The target is a bacterial integrase, possibly a single domain of the protein.

Target sequence: MITKPFTETEVRKIEKELSRRTDKLRDLALFRMGVDTMLRTSDLRSLRVCDVQEATGEIRERIEVKMKKTGRMVSCVLDEKTKSALTNWIEFSSKVNSDWLFTGRKGSEAITDVQHRRLVKEWCVMAGIDGARRSTHSVRKTKASVIFKKTQNIEAVRRLLGHQSVANTSRYLGVENEDALELAQMIKL

Starting minibinder: VIEIPPSFSRRDIEALLQVTEVALNNVEGPDDDDPDEAEEAREFGADPDELRANIAHIRRVLAQ

Modelled complex:
Amino acid sequence: MITKPFTETEVRKIEKELSRRTDKLRDLALFRMGVDTMLRTSDLRSLRVCDVQEATGEIRERIEVKMKKTGRMVSCVLDEKTKSALTNWIEFSSKVNSDWLFTGRKGSEAITDVQHRRLVKEWCVMAGIDGARRSTHSVRKTKASVIFKKTQNIEAVRRLLGHQSVANTSRYLGVENEDALELAQMIKL
Amino acid sequence: VIEIPPSFSRRDIEALLQVTEVALNNVEGPDDDDPDEAEEAREFGADPDELRANIAHIRRVLAQ
């Protein structure tokens, strides 16, 4: 399916629902990391605590990740909300540097792709978001959608992404005809 | 080359670089195990040469 990215309002709704519960501290950290890093589940589940936390206990402002599929290094800037969520999860789960970052509280195994996809659907339900076109890929597209909408120029976004048409770009951003206000803001007339 | 809006902060430009690098990674190494990503890769047909040119331009802007 062509997935829909989360809007800023939807991101805030998910964050609110997850932050209300101590049994969702991992989920909040995982969601924030997915938004900030845009990483696939395969790359997220391979992160260790030392990849995000310095020896001093401080969360890194920027992380460097080697993407499994290409070997390409990607630099990811972490937002303050993300650093806070990581700190809370690492402390709550009593993790050490060599541990997988995203496990169960007492488990040593990293989350699976299936578990991550279930979590995204669960988060949609918790936040009152229609999950029909949402998946882990929706999380990956969210940061792109937010920054590209800020350009207020959908033709510029098409060229930046290397897309063949504005119609493809609007479907990628989730600003199809049903989101006329957002589309009007991106198409300068 | 793309035009970066004058209203973008340095943090916005860094986010733009990250987004563009991820887009290139998705074109060069699509995830066969993610059916949604695989379908979107086929549908959108991003040009990797344009993505590389955009990355180089954004990096030059950040180096100033």

Every structure here, and every gain, loss or lack of change in binding, is a computed estimate rather than a measurement.

The first mutant, Q18→E + E39→K, is predicted to bind much more weakly than the starting design. In the binder's first helix, Q18 hydrogen-bonds to the backbone of target D36 and T37 and to the side chain of K143. Glutamate forms a salt bridge with K143, but lacks the amide hydrogens to donate to a backbone, and those bonds disappear. In the second helix, K39 loses the hold that E39 has on target M1 and I2.

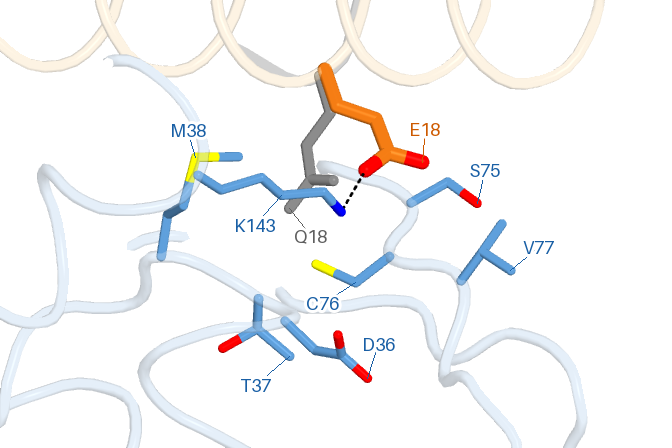
Q18→E beside target D36, T37, M38 and K143, with the old side chain gray, the new one orange and target residues blue. Only one of the repeated predictions is pictured each time, with dashes for its possible hydrogen bonds; some don't hold up in repeat predictions, and the text doesn't count them.

With L16→F + G29→A, predicted binding is tighter. The larger ring at binder position 16, in the first helix, keeps target L160 and trades F148 for I147. A29, in the following loop, retains glycine's backbone hydrogen bond to target R40. Binder T20 and A23 also gain contacts with target L160 and L161, so the helix may sit better against this hydrophobic patch. Both substitutions are carried forward in what is now the best design so far.

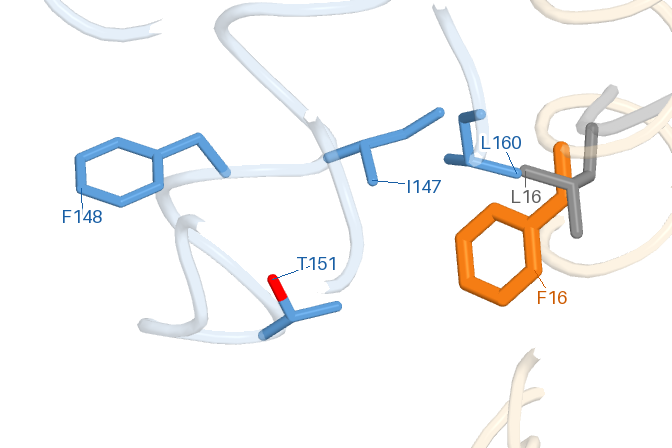
L16→F among target I147, F148, T151 and L160.

F16→L + E37→P + E40→Q is predicted to bind far more weakly than that design. Leucine touches the same target residues as F16, but the second helix suffers. Binder E37 forms salt bridges with target R40 and R140, while E40 pairs with target K141 and hydrogen-bonds to T3. Neither replacement keeps a stable contact, and proline may also distort the helix.

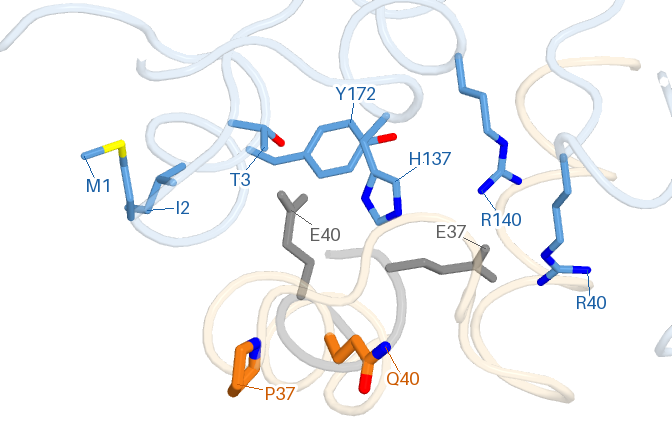
E40→Q and E37→P near target T3, R40, H137 and R140.

For N25→D + F44→Y, the prediction is weaker binding. D25, in the first helix, gains salt bridges with target R40 and R72. In the second helix, F44 nestles among target I2, H163, N168, R171 and Y172; tyrosine adds a hydrogen bond to the Y172 backbone but loses I2 and a backbone bond to N168. New polar contacts do not guarantee a gain, perhaps because these groups must first shed water.

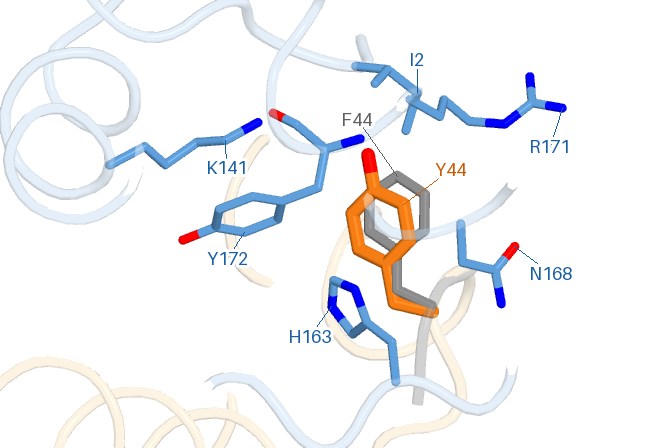
F44→Y among target I2, H163, N168, R171 and Y172.

E40→Y + N54→D is expected to bind much more weakly. The tyrosine reaches target N168 and Y172, but abandons the bonds to T3 and K141. In the third helix, D54 swaps a hydrogen bond to the backbone of target R159 for a salt bridge with that residue. Losing the buried-in network of E40 is a plausible cause, though neither substitution is tried alone.

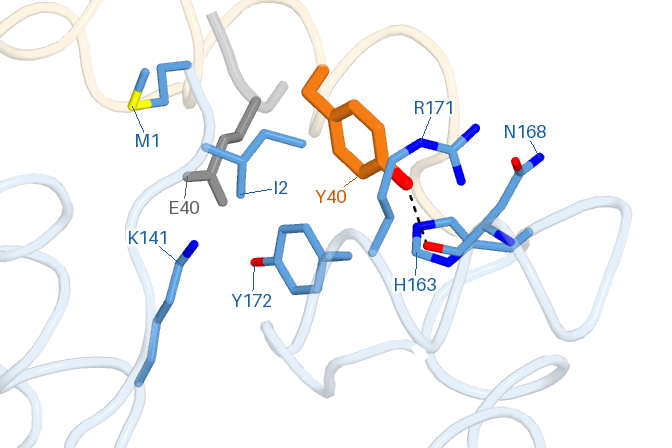
E40→Y near target I2, K141, N168 and Y172.

D31→E + E40→Q also brings a large drop in predicted binding. The longer loop residue E31 keeps its salt bridge to target R40, loses K69 and approaches the like charge of target D113. Q40 only grazes its surroundings. Glutamine is nearly the shape of glutamate, which suggests that charge matters at binder position 40.

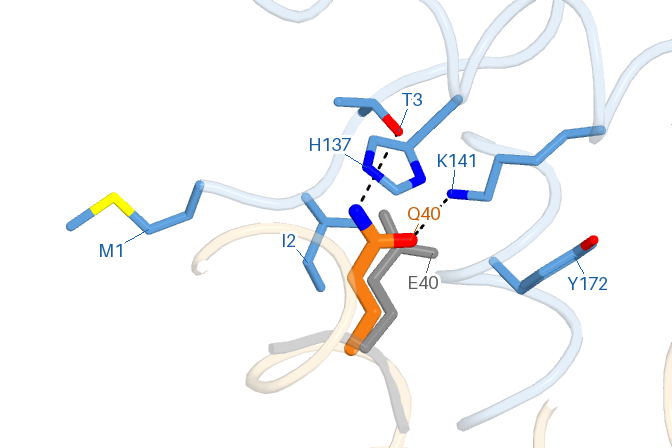
E40→Q beside target I2, T3, H137 and K141.

The mutant E39→I + A46→H + L51→W is predicted to bind far more weakly. H46, in the second loop, adds contact with target H163, and W51, in the third helix, adds a hydrogen bond to the backbone of target L160. However, I39 lets go of target M1 and I2, and its neighbor E40 loses part of its grip. Loosening at the target's N-terminus may outweigh the additions.

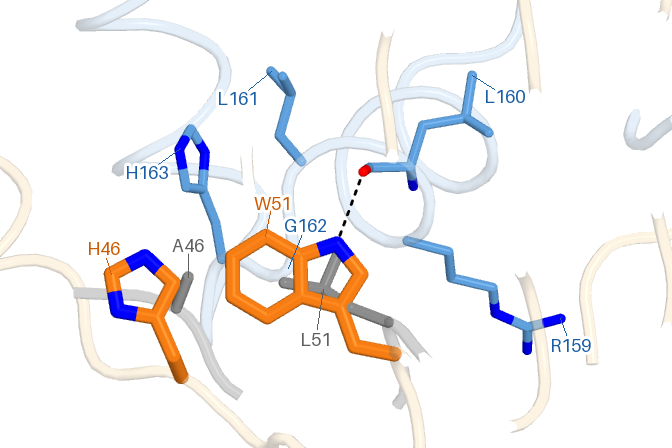
L51→W and A46→H along target L160, L161, G162 and H163.

With F44→V + L51→T, predicted binding is much weaker. The mutant cannot be placed on the target with confidence, so its contacts are unknown. Both substitutions shrink hydrophobic side chains, probably leaving too little to fill the site around target Y172 or to cover L161 and G162.

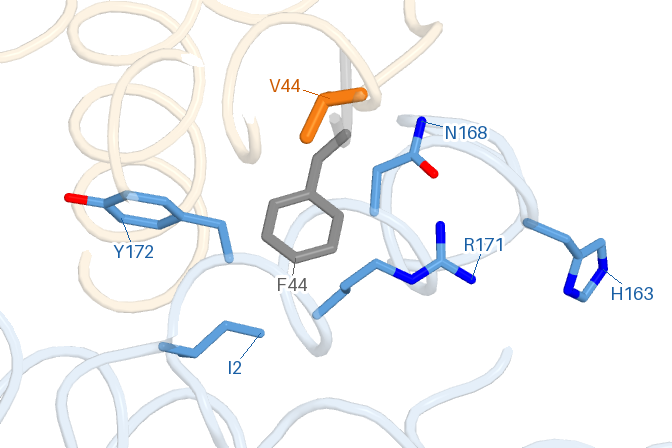
F44→V with target I2, H163, N168, R171 and Y172.

F8→H + Q18→N + N26→K is likewise predicted to bind much more weakly. H8, in the opening loop, loses the packing of F8 against target K150 and T151. The shorter N18 still bonds to target T37 and K143 but misses the D36 backbone. In the first helix, N26 hydrogen-bonds to target R40 and R140; lysine gives up both bonds and brings a positive charge toward these arginines.

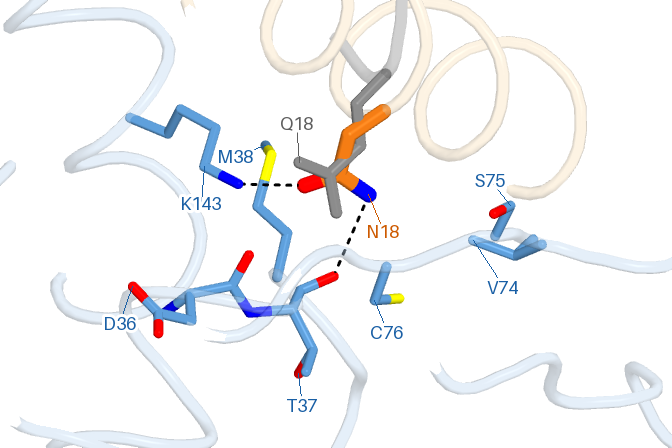
Q18→N beside target D36, T37, M38 and K143.

N26→D + E39→R + G45→K is predicted to bind more tightly. D26 turns the hydrogen bonds with target R40 and R140 into salt bridges, a natural match for this basic patch. R39 keeps the packing and backbone bond with target M1, though it loses I2. In the second loop, K45 bonds through its backbone to target Q164. Their separate contributions are unknown, and all three join the best design so far.

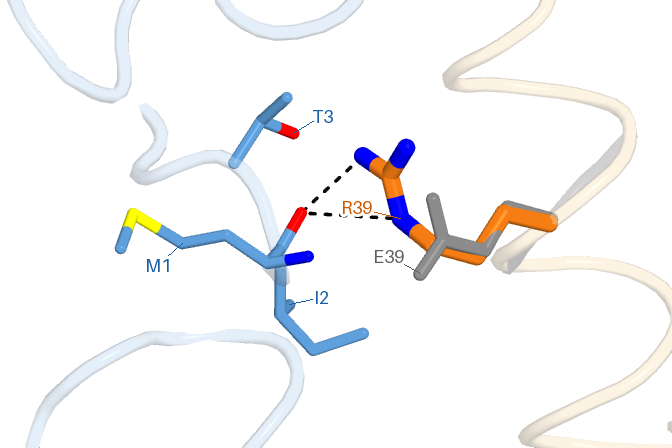
E39→R next to target M1, I2 and T3.

Against this new reference, D34→Y + F44→K gives much weaker predicted binding. The loop residue Y34 gains contacts with target T136 and H137, but K44 retains only target H163 and N168. A flexible, charged chain is probably a poor stand-in for a flat ring, especially near target R171.

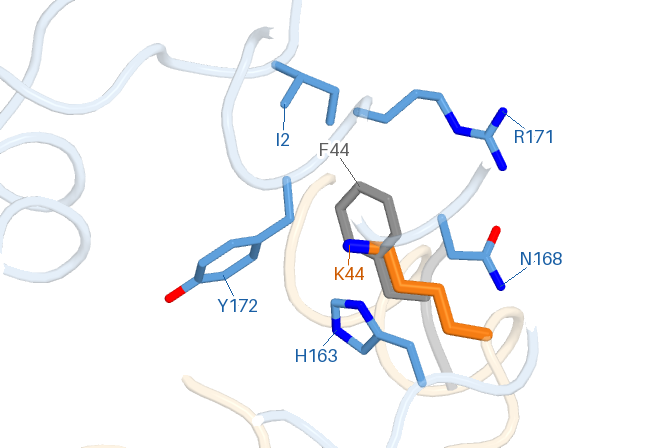
F44→K among target I2, H163, N168, R171 and Y172.

E37→M + E40→Q + E50→L is expected to bind far more weakly. Three binder charges go, and with them the salt bridges from E37 to target R40 and R140, from E40 to K141, and from E50, in the third helix, to R158. L50 rests on target G162, apparently small compensation.

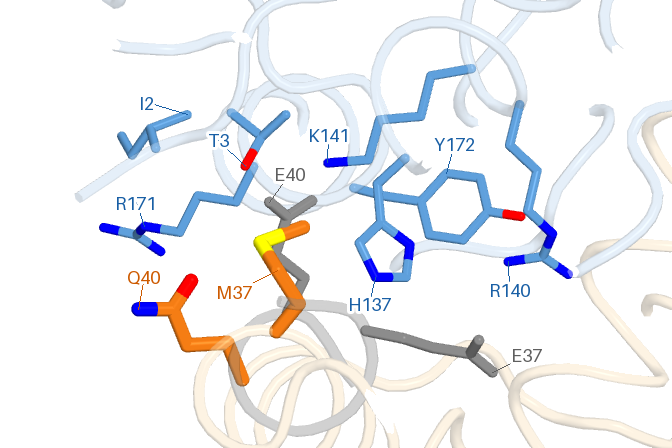
E40→Q and E37→M near target T3, H137, R140 and K141.

Predicted binding is also much weaker for E37→K + F44→W. K37 still touches target H137, but replaces its salt bridges with a positive charge close to target R140. Tryptophan contacts the same residues as F44, so the charge reversal is the likelier culprit, although the larger ring is not cleared.

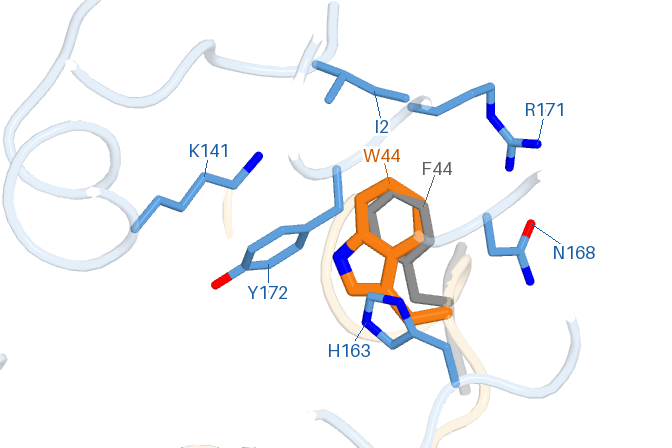
F44→W among target I2, H163, N168, R171 and Y172.

E28→I + E50→K is predicted to bind much more weakly. At the end of the first helix, I28 trades a salt bridge with target R72 for packing on T70. K50 similarly trades target R158 for G162. These outlying ion pairs seem worth more than the contacts that replace them.

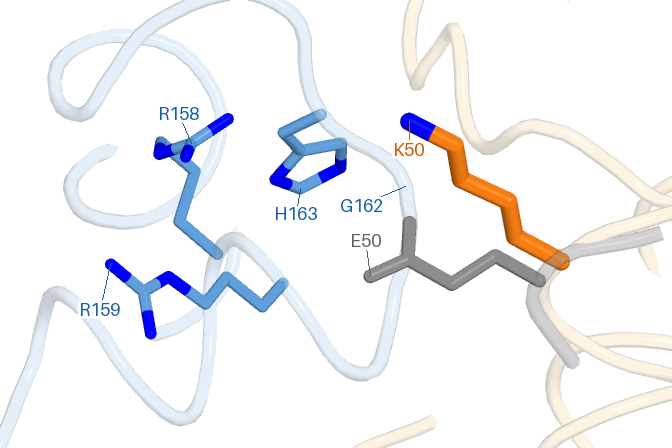
E50→K near target R158, R159 and G162.

For R39→K + F44→Y + L51→I, the prediction is far weaker binding, conservative as the substitutions look. K39 scarcely reaches target M1, Y44 loses target I2 and R171, and I51 keeps leucine's partners. Lysine now fails to hold M1 in two mutants, whereas both glutamate and arginine hold it, so charge alone does not explain binder position 39.

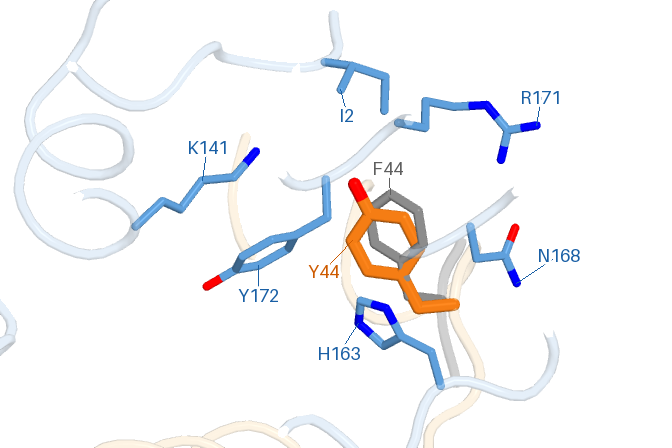
F44→Y with target I2, H163, N168, R171 and Y172.

I2→F + E21→N leaves predicted binding about the same. Near the binder's N-terminus, F2 extends the contact with target L160 to A156 and R159. Position 21, in the first helix, has no lasting partner before or after. The extra packing brings no evident benefit, and neither substitution is kept.

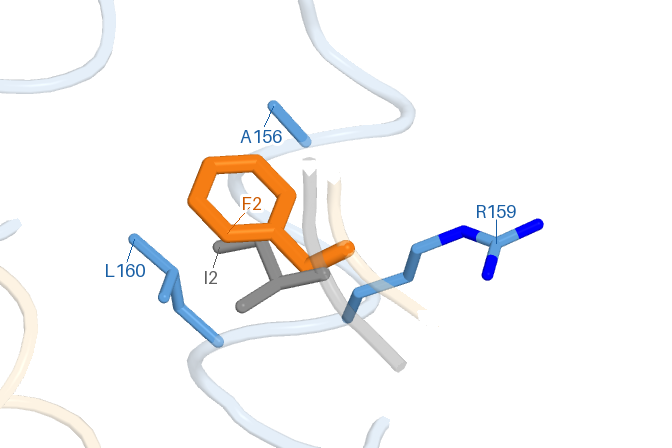
I2→F against target A156, R159 and L160.

F16→Y + D32→G + E50→K is predicted to bind much more weakly. Y16 keeps target I147 and L160 but brings a hydroxyl to a greasy patch. G32 removes a side chain that hardly touches the target and may loosen its loop. The clearest defect is K50, which puts a like charge beside target R158 in place of a salt bridge.

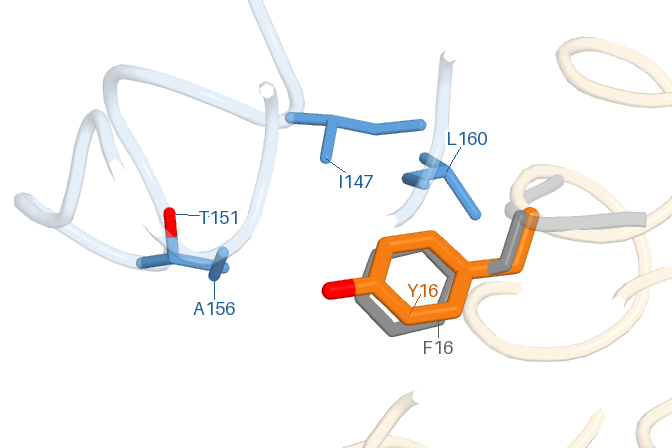
F16→Y among target I147, T151, A156 and L160.

With E37→N + E43→Y, predicted binding is essentially unchanged. N37 loses its salt bridges but hydrogen-bonds to target H137 and R140. In the same helix, Y43 keeps its packing on target I2 and R171 and replaces the R171 salt bridge with a hydrogen bond. Neutral polar groups appear adequate here when they keep bonding, but the pair is not carried forward.

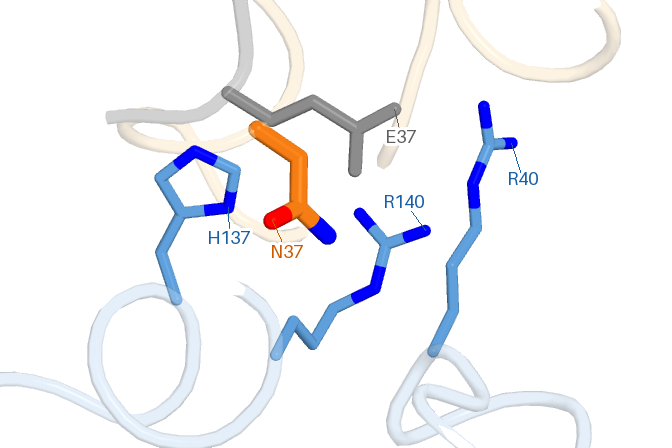
E37→N beside target R40, H137 and R140.

The best design overall carries L16→F + N26→D + G29→A + E39→R + G45→K. It is predicted to bind more tightly than the starting design, with a confidently modelled interface.

Final sequence: VIEIPPSFSRRDIEAFLQVTEVALNDVEAPDDDDPDEAREAREFKADPDELRANIAHIRRVLAQ

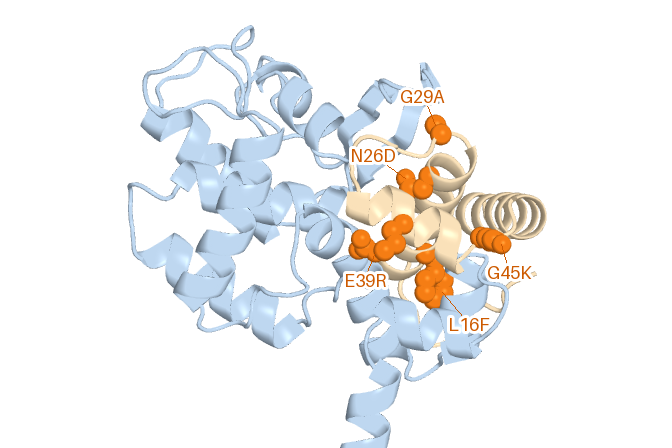
The final complex, with the target pale blue, the binder pale orange and side chains that differ from the start as orange spheres.

Because every mutant combines substitutions, the preferences of single positions remain inferences. The predictions favor a binder that meets this target's basic surface with acids: D26 facing target R40 and R140, E40 facing K141 and T3, E50 facing R158, and probably E28 and D31 facing R72 and K69. Binder position 37 suits glutamate and appears to tolerate asparagine. Position 18 suits glutamine, which reaches the backbone of target D36 and T37, and position 39 needs a side chain that holds target M1, as arginine or glutamate does.

For packing, the predictions favor binder F16 on target I147 and L160, F44 in the site around target Y172, and L51 on target L161 and G162. They argue against lysine at binder positions 26, 37, 39 and 50, against replacing E40 or F44 even with close relatives, and against giving up an established polar network for a little extra packing.